The site on the DUF4189 domain-containing protein from Nocardia posed a mixed chemical problem. A strand edge offered backbone hydrogen bonds, but aromatic rings, acids and lysines lay close together around it, so a binder side chain suited to one neighbour could be at odds with the next. All binding effects described here were predicted from computed structures, and none was measured.

Target sequence: MGFLSKAAMSLVVSAAALTSVGMGTAAAEPGPDGYWGAIAVGAFSDFTSYGSAWNYPDRASAEQAALAECGYRGCEVLASWANGCGAVAMSEDKMRFHGGTGVTRPEAERAALDKLAAVKPPLPFPFTGSSSPERGVIKESVCTD

Starting minibinder, 64 residues: QYYFDYDVRVDSPRGSHKFSLRLPAPDPATATPAELRAFLRRARRRMREARRAALRYYREHYGQ

Folding the sequences together gives this model.
């Protein structure tokens, strides 16, 4: 075992997710433009909250539902879409989040990762050159029916 | 710096809530048994808080 660095290791304990077992709940009615979804994220000092919503009749209702699911005043919508998928990516340093959308889940996830890599914090003066794209991790992806 | 990550997710027919807890953790190579026990007690408390929030969400979206 070599020297341990502060960024080299994380201990991860995943609790079982409480998933709903549907009682045959019918899908919500689509709107004029089909089914809408949204993902909201609240990033705080020692936790992150995610709220997702799907199969809503319009963008506004999907976004409001995602914010309600996220449940904190600092939550912001990072993705909203019609008929397709959305995703959220987190930076390697776990401080930045960006969303993406696409017709399929892989497309939405790629879009989120690309957005994260493209929107990098400015370097302090005089280091104003371009920098390598940052790698990220998908934290949420959601599709409408 | 080591971290202890704990995620709790609750799904409903049209929505989902996920709480992602992230606690700084002691370095396992240098931490004393007392430090590890103190950290584990704190982590257990924070996990209970996260679980209670998830159950509250579940009740609000599924039931009475």
């Amino acid at each position: 075992m070599g020297f341990l660095s502060k960024a080299a290791m994380s201990l991860v304990v995943s609790a079982a997710a409480l998933t709903s077992v549907g009682m045959g709940t019918a899908a919500a009615e689509p709107g004029p433009d089909g089914y809408w979804g949204a993902i909201a994220v609240g990033a705080f000092s020692d936790f992150t909250s995610y709220g997702s919503a799907w199969n809503y009749p319009d963008r506004a209702s999907a976004e409001q539902a995602a914010l309600a699911e996220c449940g904190y005043r600092g939550c912001e919508v990072l993705a909203s879409w019609a008929n397709g998928c959305g995703a959220v990516a987190m930076s390697e340093d776990k401080m930045r989040f960006h969303g993406g959308t696409g017709v399929t889940r892989p497309e939405a996830e790629r879009a989120a990762l690309d957005k994260l890599a493209a929107v990098k914090p400015p370097l302090p003066f005089p280091f104003t050159g371009s920098s390598s794209p940052e790698r990220g991790v998908i934290k949420e992806s959601v599709c409408t029916d | 710096q080591y971290y202890f990550d704990y995620d709790v997710r609750v799904d409903s027919p049209r929505g989902s809530h996920k709480f992602s807890l992230r606690l700084p953790a002691p370095d396992p190579a240098t931490a004393t048994p007392a430090e590890l026990r103190a950290f584990l007690r704190r982590a257990r408390r924070r996990m209970r808080e996260a679980r209670r929030a998830a159950l509250r969400y579940y009740r609000e979206h599924y039931g009475q």

The binder began with its second strand paired along the target from Asp46 to Trp54, and its first strand against the target's N-terminal segment. Each round modified the working design, the best obtained up to that point. Replaced residues always belong to the binder, and their contact partners to the target.

## Round 1: positions 18, 19 and 23

Lysine 18 was changed to histidine, phenylalanine 19 to isoleucine and leucine 23 to isoleucine. On the second strand, Lys18 had paired with target Tyr50, hydrogen-bonded to the Lys139 backbone and formed a salt bridge with Glu140. Phe19 had rested on Phe47, and Leu23 had grazed Asp46.

The predicted effect was positive, and all three were carried forward. In a shifted pose, His18 kept Tyr50 and hydrogen-bonded to Glu140, Ile19 covered Phe47 and Ser49, and Ile23 had no persistent partner. Less positive charge near Lys139 and isoleucine's preference for strands may both have helped.

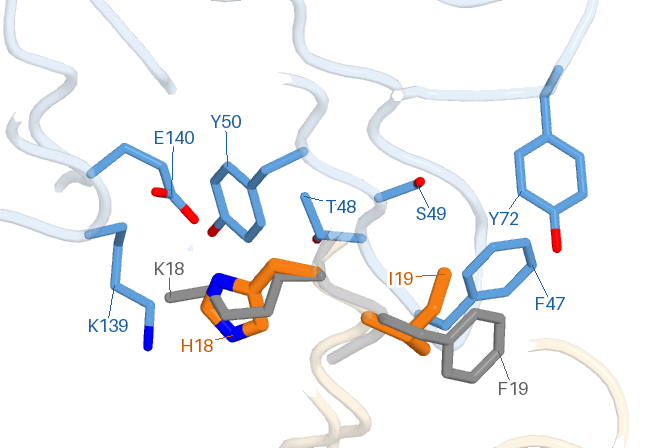
Lysine 18 to histidine and phenylalanine 19 to isoleucine near target Phe47, Tyr50 and Glu140, with old side chains gray, new ones orange and target residues blue. These views use one predicted model apiece and draw its polar contacts as dashes; the description keeps to bonds found in a majority of the models.

## Round 2: position 22

Arginine 22, which had lain against target Lys94 and hydrogen-bonded to its backbone, was changed to asparagine.

This was predicted to stabilize the complex and entered the working design. Asn22 stayed against Lys94, where a neutral side chain plausibly avoided repulsion. As the pose shifted, binder Tyr3 reached Lys94 and binder Ser20 hydrogen-bonded to Lys139, although binder Arg46 lost its salt bridge with Asp46.

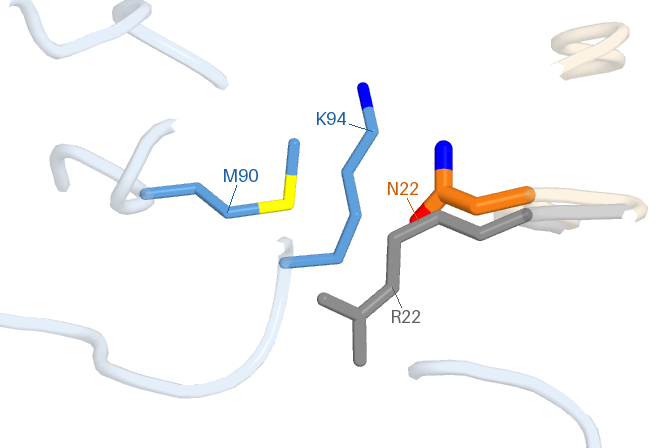
Arginine 22 to asparagine beside target Met90 and Lys94, with the old binder laid onto the new pose.

## Round 3: position 7

Aspartate 7 was changed to glutamate. This first-strand residue had paired with the backbone of target Leu11 and formed a salt bridge with Lys139.

The replacement was predicted to be deleterious and was dropped. Glu7 retained both interactions, but binder Ser20 lost its bond to Lys139. The longer acid may have disturbed the arrangement around that lysine.

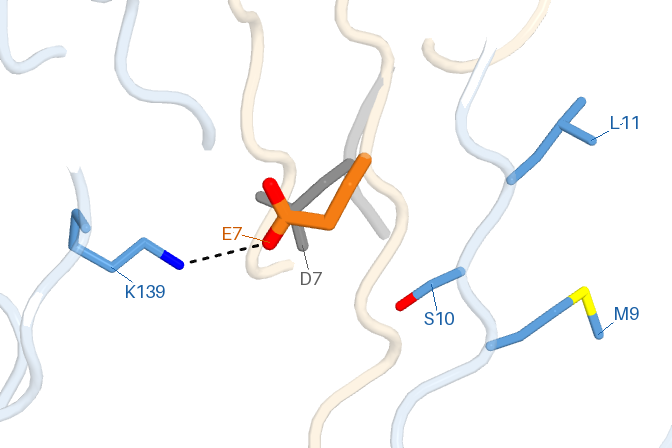
Aspartate 7 to glutamate near target Leu11 and Lys139.

## Round 4: position 60

Glutamate 60, a helix residue without a lasting target contact, was changed to arginine.

The charge reversal was predicted to be neutral and was not retained. Arg60 also found no partner, probably because it lay too far from the target.

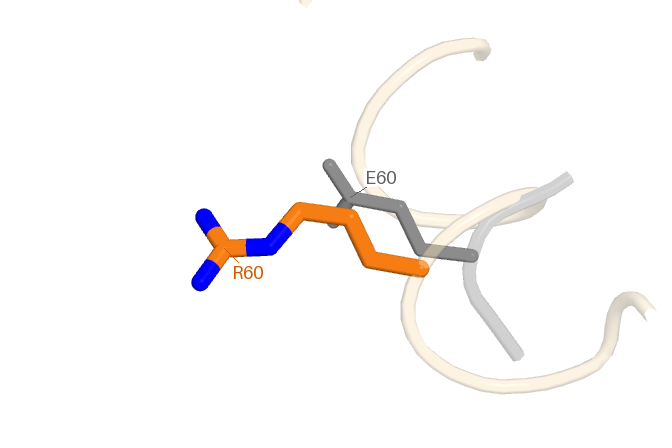
Glutamate 60 to arginine, with no target residue close enough to draw.

## Round 5: position 5

Aspartate 5 was changed to glycine. It had touched target Ala8 and paired with the Met9 backbone.

Predicted binding was essentially unchanged, and Asp5 stayed. Gly5 lost Ala8 but preserved the pairing, suggesting that the backbone mattered more here than the carboxylate.

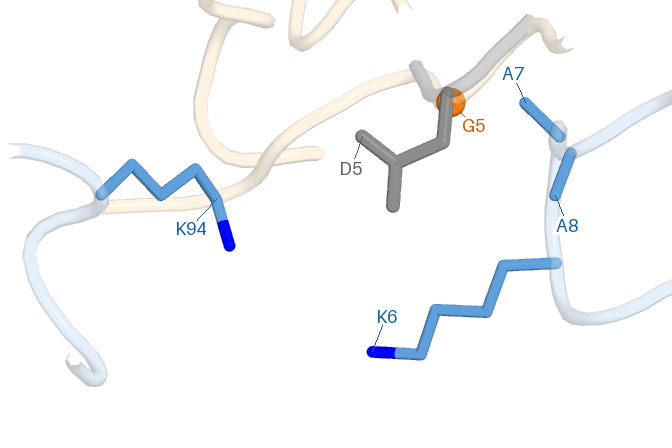
Aspartate 5 to glycine near target Ala8 and Lys94.

## Round 6: positions 5, 7 and 26

This round changed aspartate 5 to glutamate, aspartate 7 to phenylalanine and proline 26 to arginine. The aspartates had paired with target Met9 and Leu11, Asp7 also bridging to Lys139, while the loop proline had brushed Leu4.

A large predicted loss ruled the set out. Glu5 took over the salt bridge, but both backbone pairings disappeared, and neither Phe7 nor Arg26 held a contact. Restoring the charge pair from another position apparently could not compensate.

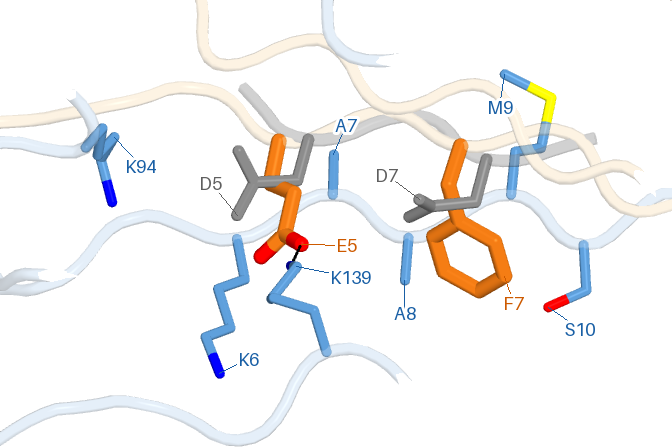
Aspartate 5 to glutamate and aspartate 7 to phenylalanine near target Met9 and Lys139.

## Round 7: positions 5 and 62

Aspartate 5, the partner of target Ala8 and Met9, was changed to arginine, and tyrosine 62, a helix residue against Thr19, to phenylalanine.

The pair was predicted to destabilize the complex and was discarded. The pose moved, Phe62 had no regular contact, and Arg5 lay unpaired near Lys139. Repulsion was a plausible contributor, though it was not tested alone.

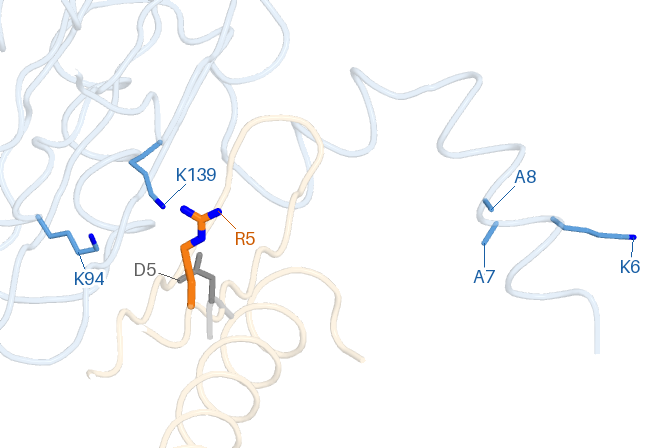
Aspartate 5 to arginine near target Ala8, Lys94 and Lys139.

## Round 8: positions 16 and 18

Serine 16 was changed to lysine and histidine 18 to glutamine. Ser16 had paired with target Ser52 and touched Trp54, while His18 had engaged Tyr50 and Glu140.

The predicted effect was negative, so neither was kept. Backbone pairing survived a shift in pose, and Lys16 gained a salt bridge with Glu140. However, Gln18 made no bond to that acid and binder Ser20 released Lys139, losses that may have outweighed the new bridge.

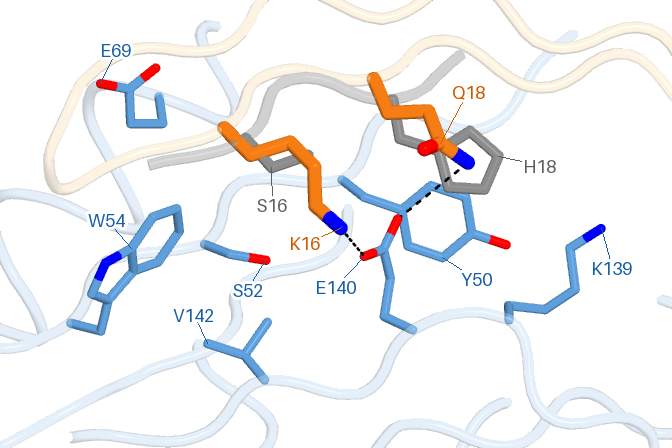
Serine 16 to lysine and histidine 18 to glutamine near target Tyr50, Trp54 and Glu140.

## Round 9: positions 14 and 62

Arginine 14 was changed to glycine and tyrosine 62 to phenylalanine. From the loop between the strands, Arg14 had hydrogen-bonded to the backbones of target Trp54 and Asn55 and lain across Asn55 and Tyr56. Tyr62 had touched Thr19.

The combination was predicted to be deleterious and was set aside. Gly14 kept only the Trp54 bond, binder Pro13 lost its own bond to Trp54, and Phe62 met Ala15. Glycine probably left the loop less anchored.

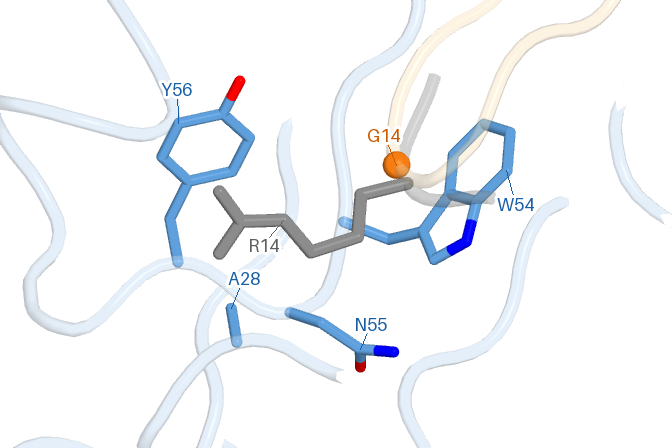
Arginine 14 to glycine beside target Trp54, Asn55 and Tyr56.

## Round 10: positions 11, 13 and 20

The replacements were aspartate 11 to valine, proline 13 to tryptophan and serine 20 to lysine. Asp11 had skimmed the target's N-terminal segment, Pro13 had contacted Met23 and Trp54, and Ser20 had bonded to Thr48 and Lys139.

The result was a predicted loss, and none was adopted. Val11 remained peripheral and Trp13 reached Ala28. Lys20 kept the Thr48 pairing but placed a positive charge beside Lys139, whose salt bridge with binder Asp7 vanished. This was the likeliest cost.

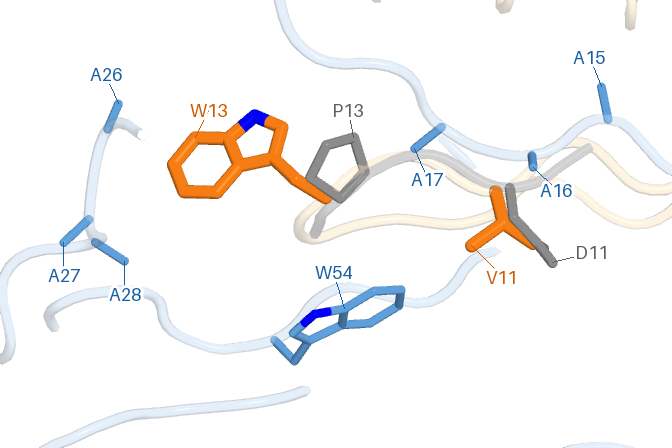
Proline 13 to tryptophan and aspartate 11 to valine near target Ala15, Ala28 and Trp54.

## Round 11: positions 10, 22 and 58

Valine 10 was changed to alanine, asparagine 22 to serine and tyrosine 58 to phenylalanine. Val10 had lightly touched target Val13 and Ala15, Asn22 had rested on Lys94, and Tyr58 on Ala15.

These were predicted to destabilize the complex and were abandoned. Ser22 added a hydrogen bond to Lys94, but Ala10 and Phe58 lost their partners. The cost may therefore have arisen around Ala15.

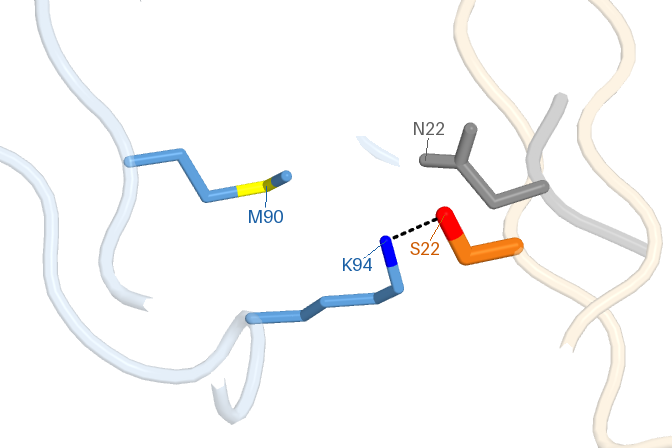
Asparagine 22 to serine beside target Met90 and Lys94.

## Round 12: position 36

Leucine 36, in the helix and without a persistent target partner, was changed to threonine.

The predicted effect was negligible, and the leucine remained. Thr36 likewise stayed out of the interface. Binder Pro13 lost target Met23, as in the other neutral rounds, suggesting that this contact mattered little.

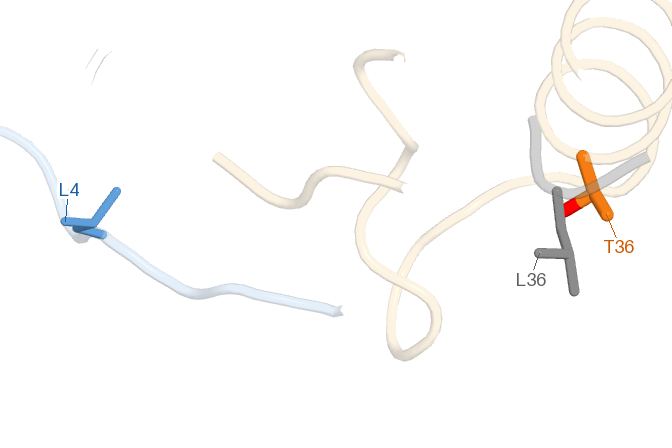
Leucine 36 to threonine, with target Leu4 drawn.

## Round 13: positions 7 and 9

Aspartate 7 was changed to arginine and arginine 9 to tyrosine. They had formed salt bridges with target Lys139 and Glu140, respectively, and paired with the backbone at Leu11 and, for Arg9, Val13.

The pair was predicted to be strongly deleterious and was rejected. The pose shifted and all these bonds disappeared. Tyr9 only grazed Glu140, while Arg7 lay near Lys139, probably turning attraction into repulsion.

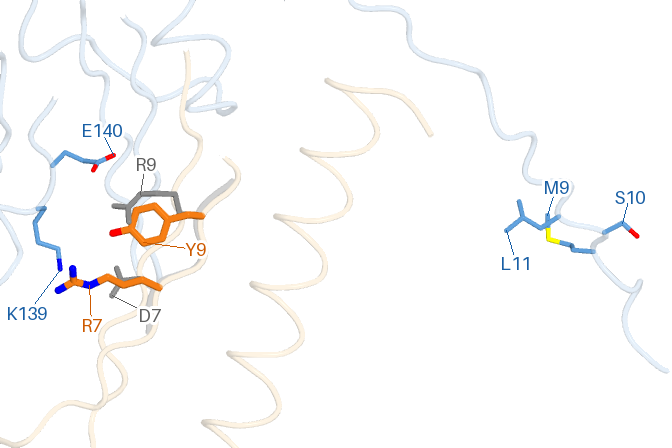
Aspartate 7 to arginine and arginine 9 to tyrosine near target Leu11, Lys139 and Glu140.

## Round 14: positions 1, 5 and 22

This round changed glutamine 1 to aspartate, aspartate 5 to glutamine and asparagine 22 to arginine. Gln1 had no regular partner, Asp5 had contacted target Ala8 and Met9, and Asn22 had touched Lys94.

The predicted effect was negative, leaving the working design unaltered. Asp1 and Gln5 held no contacts, and binder Asp7 and Ser20 both released Lys139. Arg22 returned a positive charge beside Lys94, a probable liability given round 2.

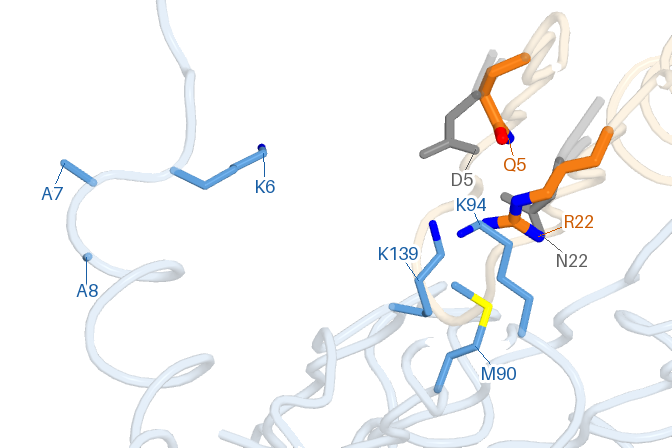
Aspartate 5 to glutamine and asparagine 22 to arginine near target Ala8, Lys94 and Lys139.

## Round 15: positions 8 and 14

Valine 8 was changed to glycine and arginine 14 to glycine. Val8 had brushed target Leu11, and Arg14 had engaged Trp54, Asn55 and Tyr56.

A large loss was predicted, and both were dropped. In an altered pose, Gly8 had no partner, Gly14 held only Trp54, and binder Pro13 again lost its bond there. A glycine within the strand may have compounded the loosening of the loop.

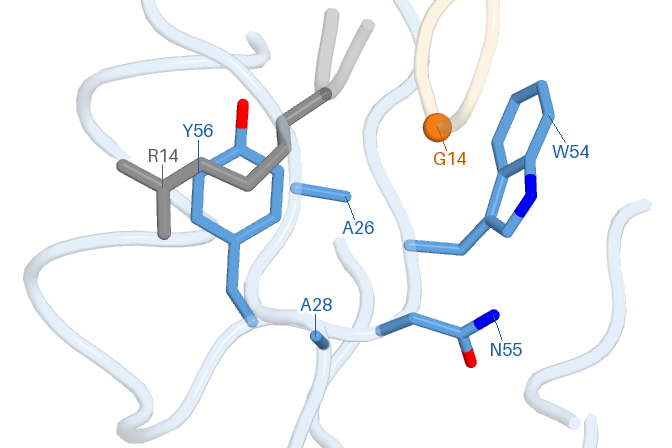
Arginine 14 to glycine near target Ala28, Trp54 and Tyr56.

## Round 16: positions 4 and 9

Phenylalanine 4 was changed to isoleucine and arginine 9 to tyrosine. Phe4 had lain on target Met9, while Arg9 had paired with Leu11 and Val13 and bridged to Glu140.

Together they were predicted to be beneficial and were retained. Ile4 merely grazed Leu11 and Tyr9 Ala17, contacts that did not explain the gain. Binder Asp5 now paired with Leu11 and Val13, hinting at a changed strand register. Tyr9 had also been present in round 13, which pointed to Arg7 as the main liability there.

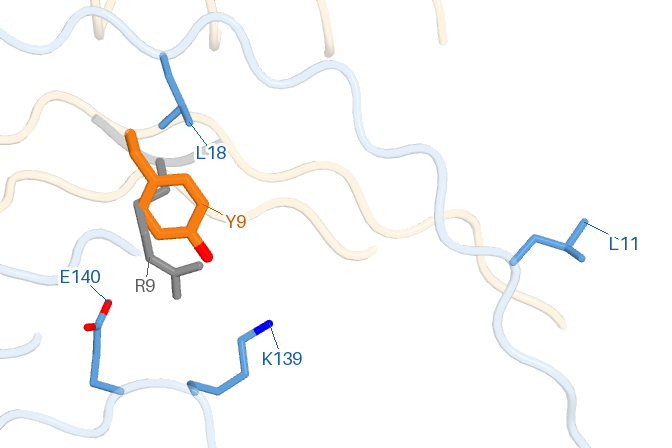
Arginine 9 to tyrosine near target Leu11, Leu18, Lys139 and Glu140.

## What the predictions favored

The best design overall combined the replacements of rounds 1, 2 and 16. Its interface was modelled with confidence, and its predicted binding was far better than at the start.

Final sequence: QYYIDYDVYVDSPRGSHHISLNIPAPDPATATPAELRAFLRRARRRMREARRAALRYYREHYGQ

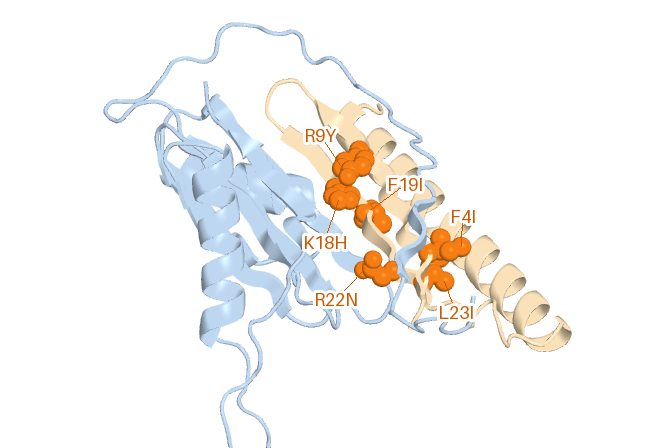
The final complex, with the target pale blue, the binder pale orange and the side chains that differ from the start as orange spheres.

The predictions favored continuous backbone pairing of binder positions 14, 16, 18 and 20 with target Trp54, Ser52, Tyr50 and Thr48. Along this edge, the preferred design had a long arginine at 14 across Asn55 and Tyr56, serine at 16, histidine at 18 between Tyr50 and Glu140, and aliphatic side chains at 19 and 21 against Phe47. Binder Arg46 and Tyr57 added helix contacts with target Asp46 and Glu69.

The target's lysines were best met by acidic or neutral polar partners: a short acid at 7 and serine at 20 for Lys139, and asparagine at 22 for Lys94. The predictions argued against positive charge at binder positions 5, 7, 20 and 22, a longer acid at 7, and glycine at 8 or 14. Only the preferences at 7 and 22 rested on single replacements, so the others remained more tentative.